# Varying a minibinder against an Algoriphagus acyl-CoA thioester hydrolase

Our target is acyl-CoA thioester hydrolase from Algoriphagus: MIKPDPAQLQREIAFSLPIQIRFSDIDGYMHVNNGIYFNYFEHARAVFLEQVCHWDIMEVGCVVGRIEMDYFRPIHVDDSIKALVKCSRVGNSSFDLEQYLVGETKSGDPHIFAKSKCILVSVDMKTMKPMPLPENYRAKLQSNS

Our starting minibinder is: DDYRSADVDVRVYDDGTVRVTIHNRRYQEVTVTVQGNEEVPITVFDDGTVRVIQEGNLRPDVDMYEDGTVEVDVRPQ

Co-folded model of the target and the binder:
């Protein structure tokens, strides 16, 4: 398959978050377990919603409906990585985020480790049913496409 | 039920966890079904990329090894 260009992604996507690799993330082969990639993406998603969208989870819920994960290469303990997040679609009650784990080798060569495409749904916290995106969140998602 | 071939092993554990071990990265598609009837499609591409799709609350764990082996563990809810 065609892998995204990490240099182009870093130029095009405004939101980035440095990821701290923890010793507990590393398996016995000195690379990061790919299940931990889910945790990195989940963390980056939460930070994006809080800092970019000012999303108040106590007011409006946000649940994942579907995730497509592409795993390109393992992350090793000495890699420098960051998460990139953009909104790629805004629907009535749902929106899509595209997320990337990118980094550099010690020599400075850019690499892509993984990609996530996820569908998120705004929910009414009392009923847990989908609700239309509040206009303030919609506007911020659209301005951060 | 366990399954074994030259390319793919599937092992089912007592707690309902399904482990798929892919021994080489030839193009192939494997779909895992777990308790709760949710499917986890797995695609292996010839370039070594692995795609995993999940819906709802499943959280597949994927490990890629330097020898080309890929392990996918899918746990029930």
């Amino acid at each position: 398959m065609i892998k995204p260009d990490p240099a182009q992604l870093q130029r095009e996507i405004a939101f980035s978050l440095p990821i701290q690799i923890r010793f507990s993330d590393i398996d016995g082969y000195m690379h990061v377990n790919n299940g931990i990639y889910f945790n990195y993406f989940e963390h980056a998603r939460a930070v994006f919603l809080e800092q970019v969208c000012h999303w108040d989870i106590m007011e409006v819920g946000c649940v994942v409906g579907r995730i497509e994960m592409d795993y390109f290469r393992p992350i090793h303990v000495d890699d420098s990585i960051k998460a990139l997040v953009k909104c790629s679609r805004v629907g009535n009650s749902s929106f899509d985020l595209e997320q990337y784990l990118v980094g550099e080798t010690k020599s400075g060569d850019p690499h892509i480790f993984a990609k996530s495409k996820c569908i998120l749904v705004s929910v009414d916290m009392k009923t847990m049913k989908p609700m239309p995106l509040p206009e303030n969140y919609r506007a911020k998602l659209q301005s951060n496409s | 039920d366990d399954y074994r071939s030259a390319d793919v092993d599937v092992r089912v554990y007592d707690d309902g966890t399904v482990r798929v071990t892919i021994h080489n990265r030839r193009y192939q598609e494997v779909t895992v079904t777990v308790q709760g009837n949710e499917e986890v499609p797995i695609t292996v591409f010839d370039d070594g990329t692995v795609r995993v799709i999940q819906e709802g609350n499943l959280r597949p764990d994927v490990d890629m090894y330097e020898d080309g082996t890929v392990e996918v563990d899918v746990r029930p809810q």

Nothing here is measured; every structure and every effect on binding is a model's prediction.

## 1. Arg51Val + Asp61Asn

We begin with two charged binder residues. Arg51, on strand 5, forms salt bridges with target Glu68 and Asp70, while Asp61, on strand 6, only grazes target Gly35.

Predicted binding deteriorates sharply, so we keep the starting design. The variant has no reliable placement on the target. Losing the salt bridges is a plausible cause, but either replacement could be responsible.

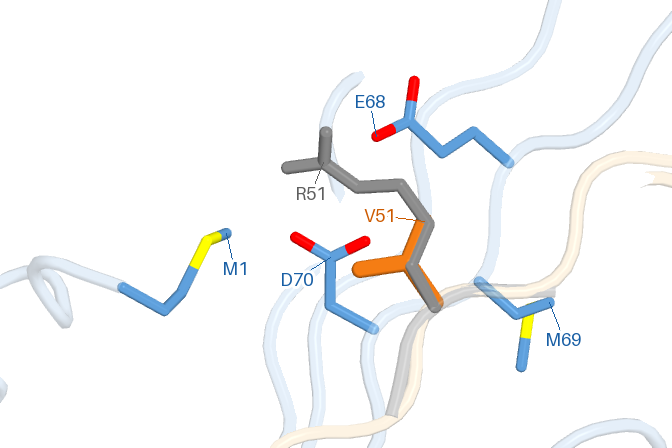
Arg51Val near target Glu68 and Asp70, with the old side chain gray, the new one orange and target residues blue. These views use one predicted model apiece and draw its polar contacts as dashes; the text counts only contacts that most of the models share.

## 2. Asp63Thr

Asp63, on binder strand 6, hydrogen-bonds to the backbone of target Asn34.

With threonine installed, we expect a superior binder, and this becomes the current lead. Thr63 also hydrogen-bonds to Asn34, so a neutral hydroxyl may suit this loop better than a charge.

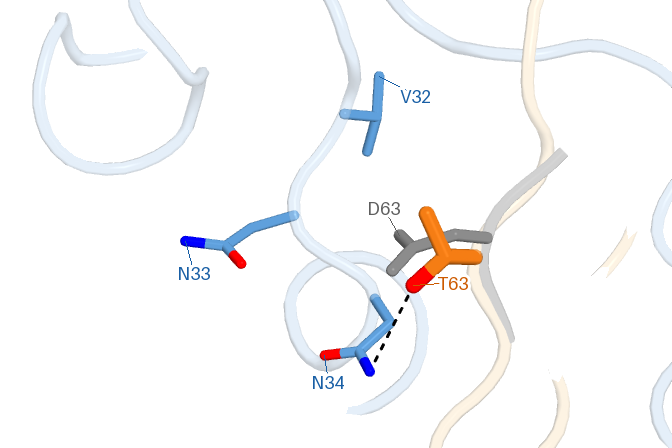
Asp63Thr beside target Val32, Asn33 and Asn34.

## 3. Val62Ala

Next door, binder Val62 rests against target Tyr71.

Here, predicted binding stays put, and we keep valine. Alanine still touches Tyr71 and adds a backbone hydrogen bond to it, while binder Asp61 gains contacts with target Gly35, Phe38 and Tyr71. These may offset the smaller side chain.

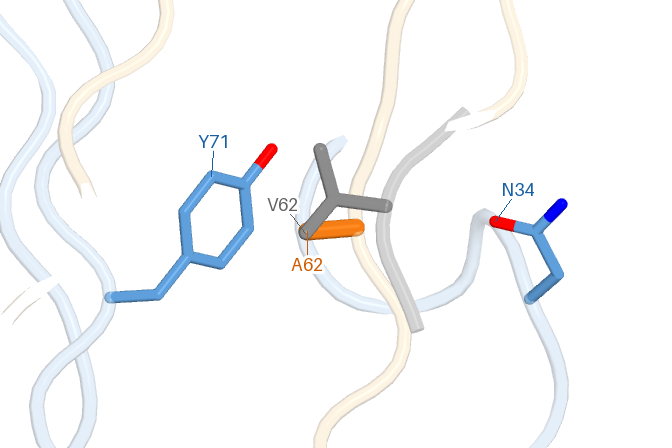
Val62Ala with target Asn34 and Tyr71.

## 4. Asp47Ile + Glu55Gln

Binder Asp47, in a loop, brushes target Met1 and Lys3. Glu55, on strand 5, makes a salt bridge with target Arg66.

When it comes to this pair, modelled binding gets much worse, and we drop both. Ile47 lies against Met1, and Gln55 still touches Arg66 but cannot pair charges with it. That loss may matter, though we cannot separate the two replacements.

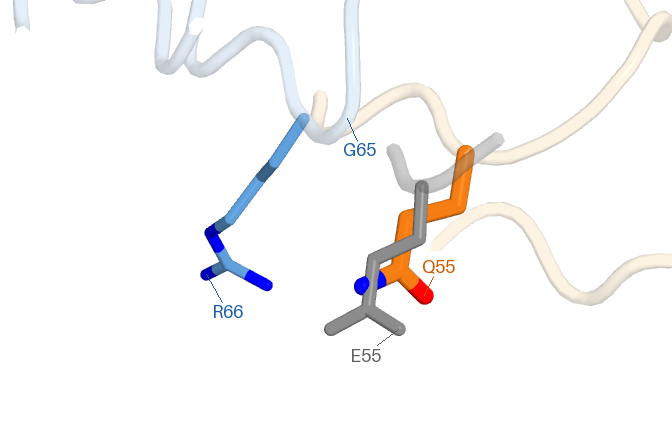
Glu55Gln with target Gly65 and Arg66.

## 5. Thr33Pro + Gln54Met

Thr33, on binder strand 3, has no lasting contact with the target. Gln54, on strand 5, leans on target Ile67 and shares a backbone hydrogen bond with it.

Predicted engagement intensifies, and both replacements enter the current lead. Pro33 makes no steady contact either, and Met54 keeps the backbone bond. Binder Pro60 and Asp61 now touch target Phe38 and Gly35, respectively, while three other contacts disappear. Methionine may suit these nonpolar surroundings, but the contacts give no clear explanation.

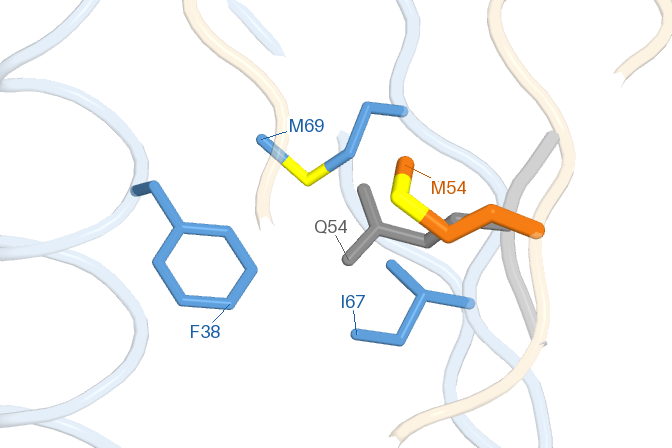
Gln54Met among target Phe38, Ile67 and Met69.

## 6. Pro60Gly

Pro60, on binder strand 6, sits against target Phe38.

Glycine is predicted to make the binder more potent, so we carry it forward. It hardly reaches target Phe38 or Tyr71, yet binder Val52 regains target Tyr71, and binder Ile53 and Glu55 settle against target Arg66. Perhaps removing the rigid ring lets strand 5 seat better.

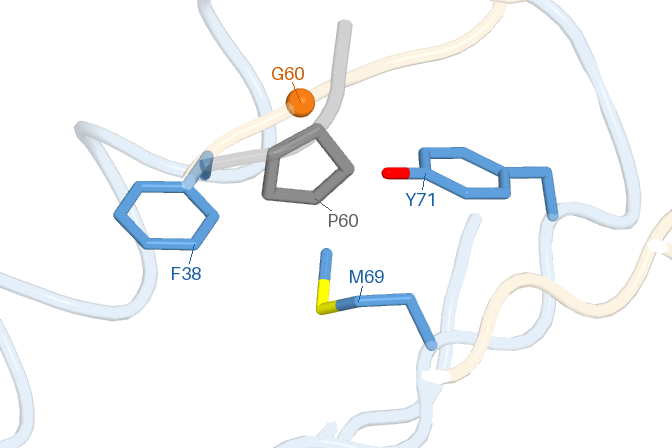
Pro60Gly near target Phe38, Met69 and Tyr71.

## 7. Asp47Asn + Met64Tyr

Binder Asp47 makes only glancing contact with target Met1 and Lys3. Met64, on strand 6, lies along target Tyr71, Phe72, Arg73 and Pro74.

Computed binding improves, and both join the current lead. Asn47 hydrogen-bonds to the backbone of Met1, Tyr64 rests on Arg73 and Pro74, and binder Val62 now reaches target Tyr37. Aromatic rings often pack well on proline and arginine, but either replacement could supply the gain.

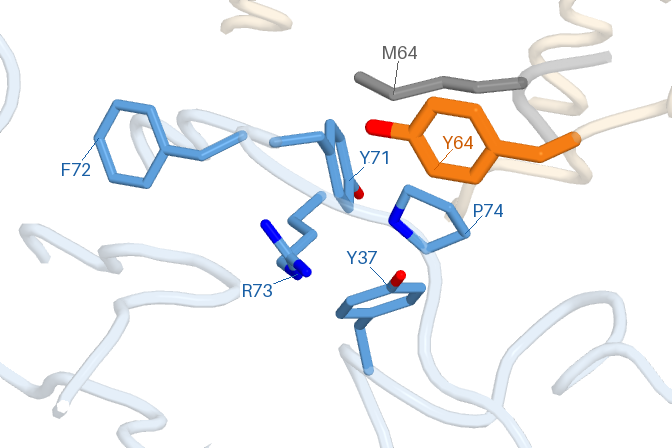
Met64Tyr with target Tyr71, Phe72, Arg73 and Pro74.

## 8. Arg51Asn + Glu66Tyr

We return to binder Arg51 and its salt bridges to target Glu68 and Asp70. Glu66, in a binder loop, skims target His31.

With these installed, we expect a far inferior binder, so neither stays. Asn51 hydrogen-bonds to both acids, and Tyr66 finds target Met30, but binder Met54 and Glu55 lose packing contacts. A neutral amide may be a poor substitute for a positive charge, although tyrosine could share the blame.

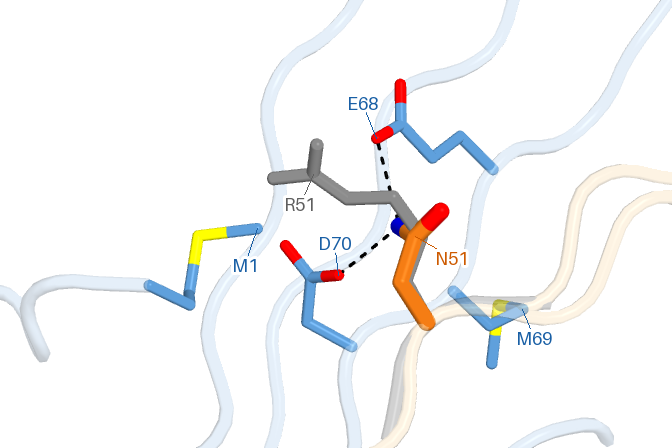
Arg51Asn facing target Glu68 and Asp70.

## 9. Asp61Ala

By now, binder Asp61 nestles against target Gly35, Tyr37 and Tyr71. It hydrogen-bonds to Tyr71 and to the backbone of target Ile36, Tyr37 and Phe38.

Predicted binding goes down steeply, and aspartate stays. The model cannot settle on a bound arrangement. Those backbone groups begin a helix, where exposed amides welcome a carboxylate, so alanine probably removes a cap that anchors the binder.

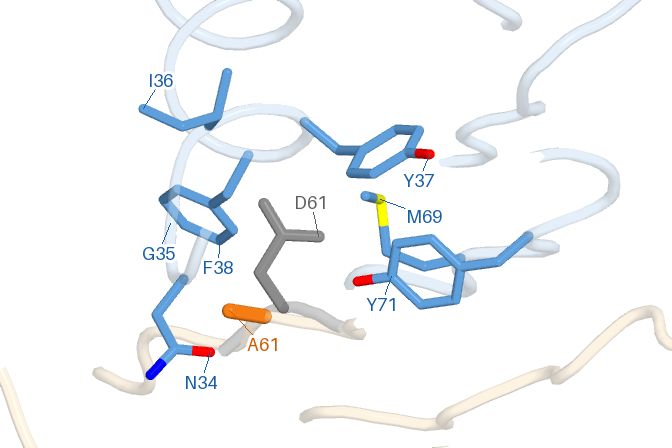
Asp61Ala, laid onto the earlier design's pose, with target Ile36, Tyr37, Phe38 and Tyr71.

## 10. Arg59Met + Tyr64Leu

On binder strand 6, Arg59 lies against target Phe38 and hydrogen-bonds to target Asn39. Tyr64 covers target Arg73 and Pro74.

For this pair, modelled binding gets much worse, and the current lead stands. Both new side chains keep those packing partners, but the bond to Asn39 goes, and binder Met54 and Val62 lose target Met69 and Tyr37, respectively. Nonpolar contact alone seems insufficient at one or both positions.

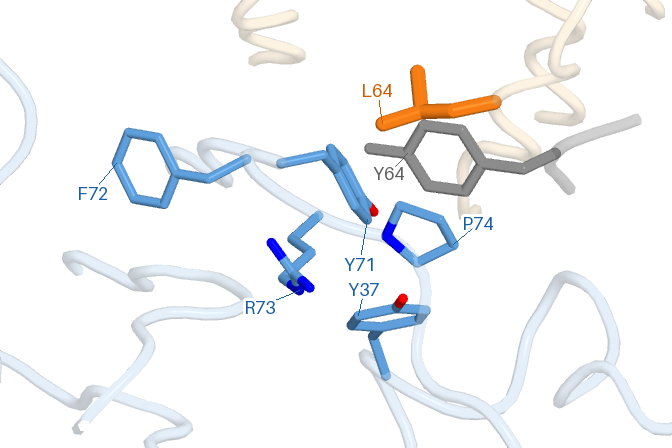
Tyr64Leu beside target Arg73 and Pro74.

## 11. Val50Arg + Glu55Asp

On binder strand 5, Val50 pairs backbone to backbone with target Tyr71, and Glu55 holds its salt bridge to target Arg66.

Predicted engagement wanes drastically, and we discard both. No dependable complex emerges. Arginine may crowd the strand pairing, or the shorter aspartate may fall short of Arg66.

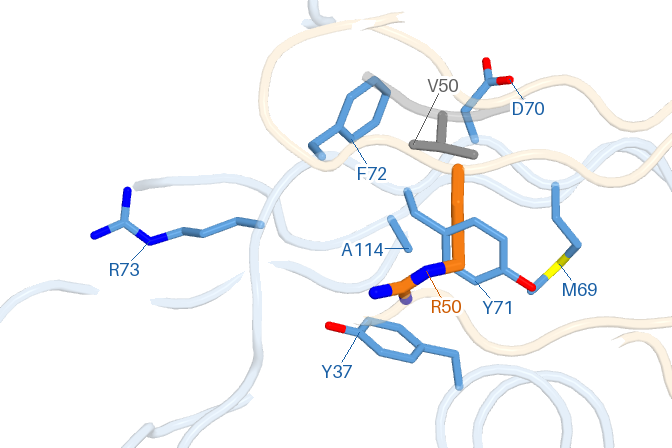
Val50Arg, laid onto the earlier design's pose, near target Tyr71, Phe72 and Arg73.

## 12. Val50Gln + Ile53Gln

Here we replace binder Val50, the backbone partner of target Tyr71, along with Ile53, which lies across target Arg66 and Glu68.

The glutamines are predicted to make the binder far less potent, so neither is kept. The bound position is uncertain. Valine and isoleucine both favor extended backbones, so losing them may loosen strand 5.

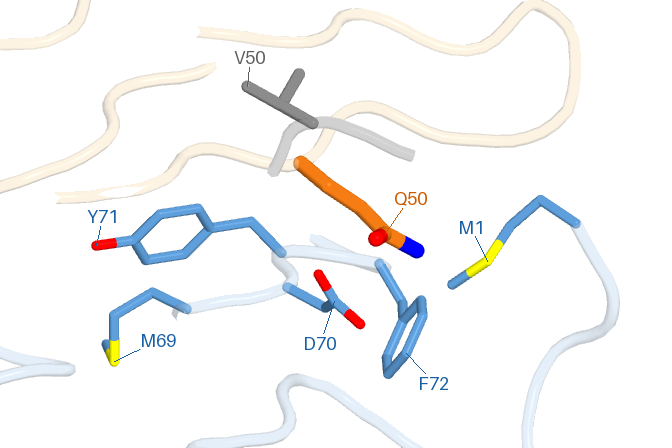
Val50Gln, laid onto the earlier design's pose, near target Asp70, Tyr71 and Phe72.

## 13. Arg19Lys + Met54Ser

Arg19, on binder strand 2, makes no steady target contact. Met54 now touches target Phe38 and Met69, besides its backbone bond to target Ile67.

Computed binding deteriorates badly, and we keep the current lead. Lys19 likewise stays off the interface. Ser54 retains only the backbone bond, and binder Asp61 loses its hydrogen bonds to target Phe38 and Tyr71. Serine's short reach is the likelier cause, though this variant does not isolate it.

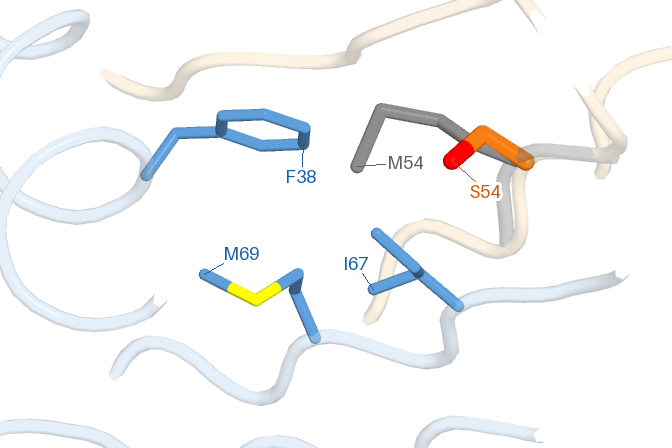
Met54Ser with target Phe38, Ile67 and Met69.

## 14. Val52Tyr + Ile53Lys

Binder Val52 pairs with the backbone of target Met69 and touches target Tyr71. Its neighbor Ile53 rests on target Arg66 and Glu68.

With both replaced, we expect a far inferior binder, and we set it aside. The model finds no convincing fit. Tyrosine may be too bulky beside Tyr71, or lysine may be repelled by Arg66.

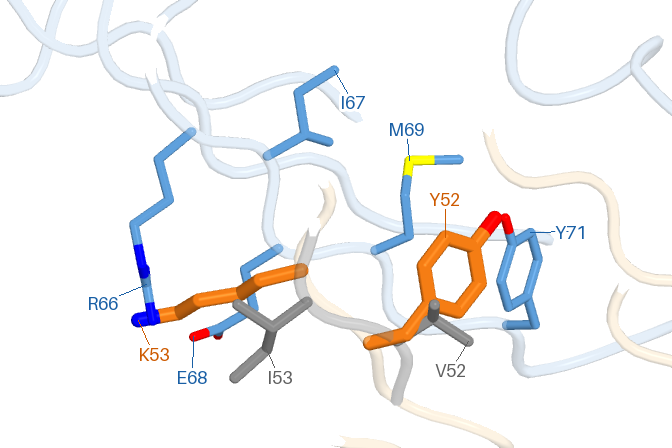
Val52Tyr + Ile53Lys, laid onto the earlier design's pose, along target Arg66, Glu68, Met69 and Tyr71.

## 15. Met54Val

Now we replace only binder Met54, which spans target Phe38 and Met69.

Predicted binding goes down sharply, so methionine stays. Valine keeps the backbone bond to target Ile67 but reaches neither side chain, and binder Asp61 loses its bonds to target Ile36 and Tyr37. Taken with glutamine and serine, this suggests the position needs length as well as nonpolar character.

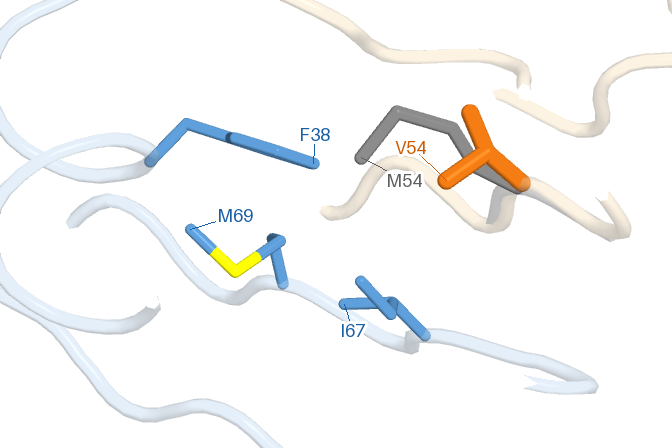
Met54Val among target Phe38, Ile67 and Met69.

## 16. Phe45Leu + Asp61Ser

Phe45, on binder strand 4, lies against target Met1. Binder Asp61 bonds to target Tyr71 and the start of the helix at Ile36.

With this pair, modelled binding gets much worse, and neither is adopted. Leu45 still touches Met1, but Ser61 only brushes target Asn34, Gly35 and Tyr71. Leucine may contribute, but the lost hydrogen bonds fit what we saw with alanine.

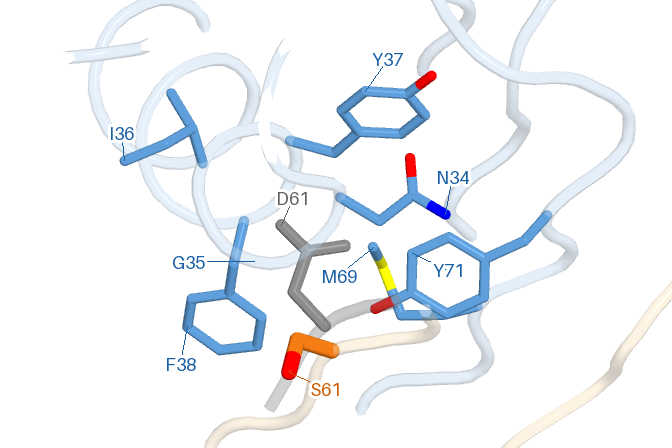
Asp61Ser near target Asn34, Gly35 and Tyr71.

## What this target wants

Our best design carries Thr33Pro + Asp47Asn + Gln54Met + Pro60Gly + Asp63Thr + Met64Tyr, and is predicted to bind far better than the start: DDYRSADVDVRVYDDGTVRVTIHNRRYQEVTVPVQGNEEVPITVFDNGTVRVIMEGNLRGDVTYYEDGTVEVDVRPQ

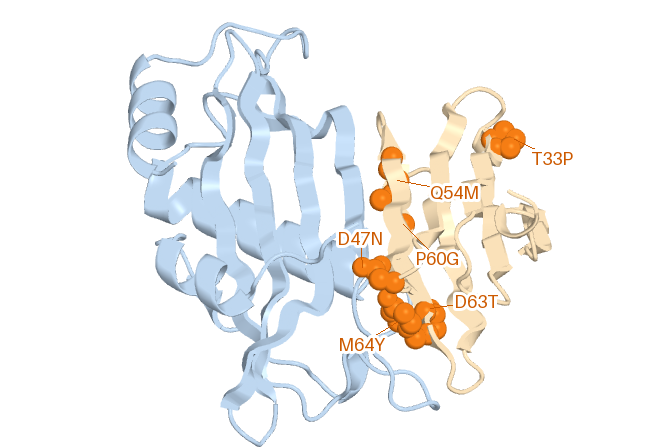
The whole final complex, target pale blue and binder pale orange, with side chains that differ from the start as orange spheres.

The predictions favor a binder strand that pairs with the target's own, with binder positions 50, 52, 54 and 56 bonding to the backbone of target Tyr71, Met69, Ile67 and Gly65. Single replacements give the clearest support to the binder's Asp61 at the helix start, a long nonpolar Met54, a flexible Gly60 and a neutral Thr63. Position 62 accepts valine or alanine.

Paired replacements point, less certainly, to binder Arg51 facing target Glu68 and Asp70, and binder Glu55 facing target Arg66. They also favor the binder's branched residues at 50, 52 and 53, Asn47 by target Met1, Arg59 by target Asn39, and Tyr64 over target Arg73 and Pro74.

On these predictions, we should avoid removing the carboxylate at 61, shortening 54, neutralizing the salt bridges, or putting bulky or polar side chains at 50, 52 and 53.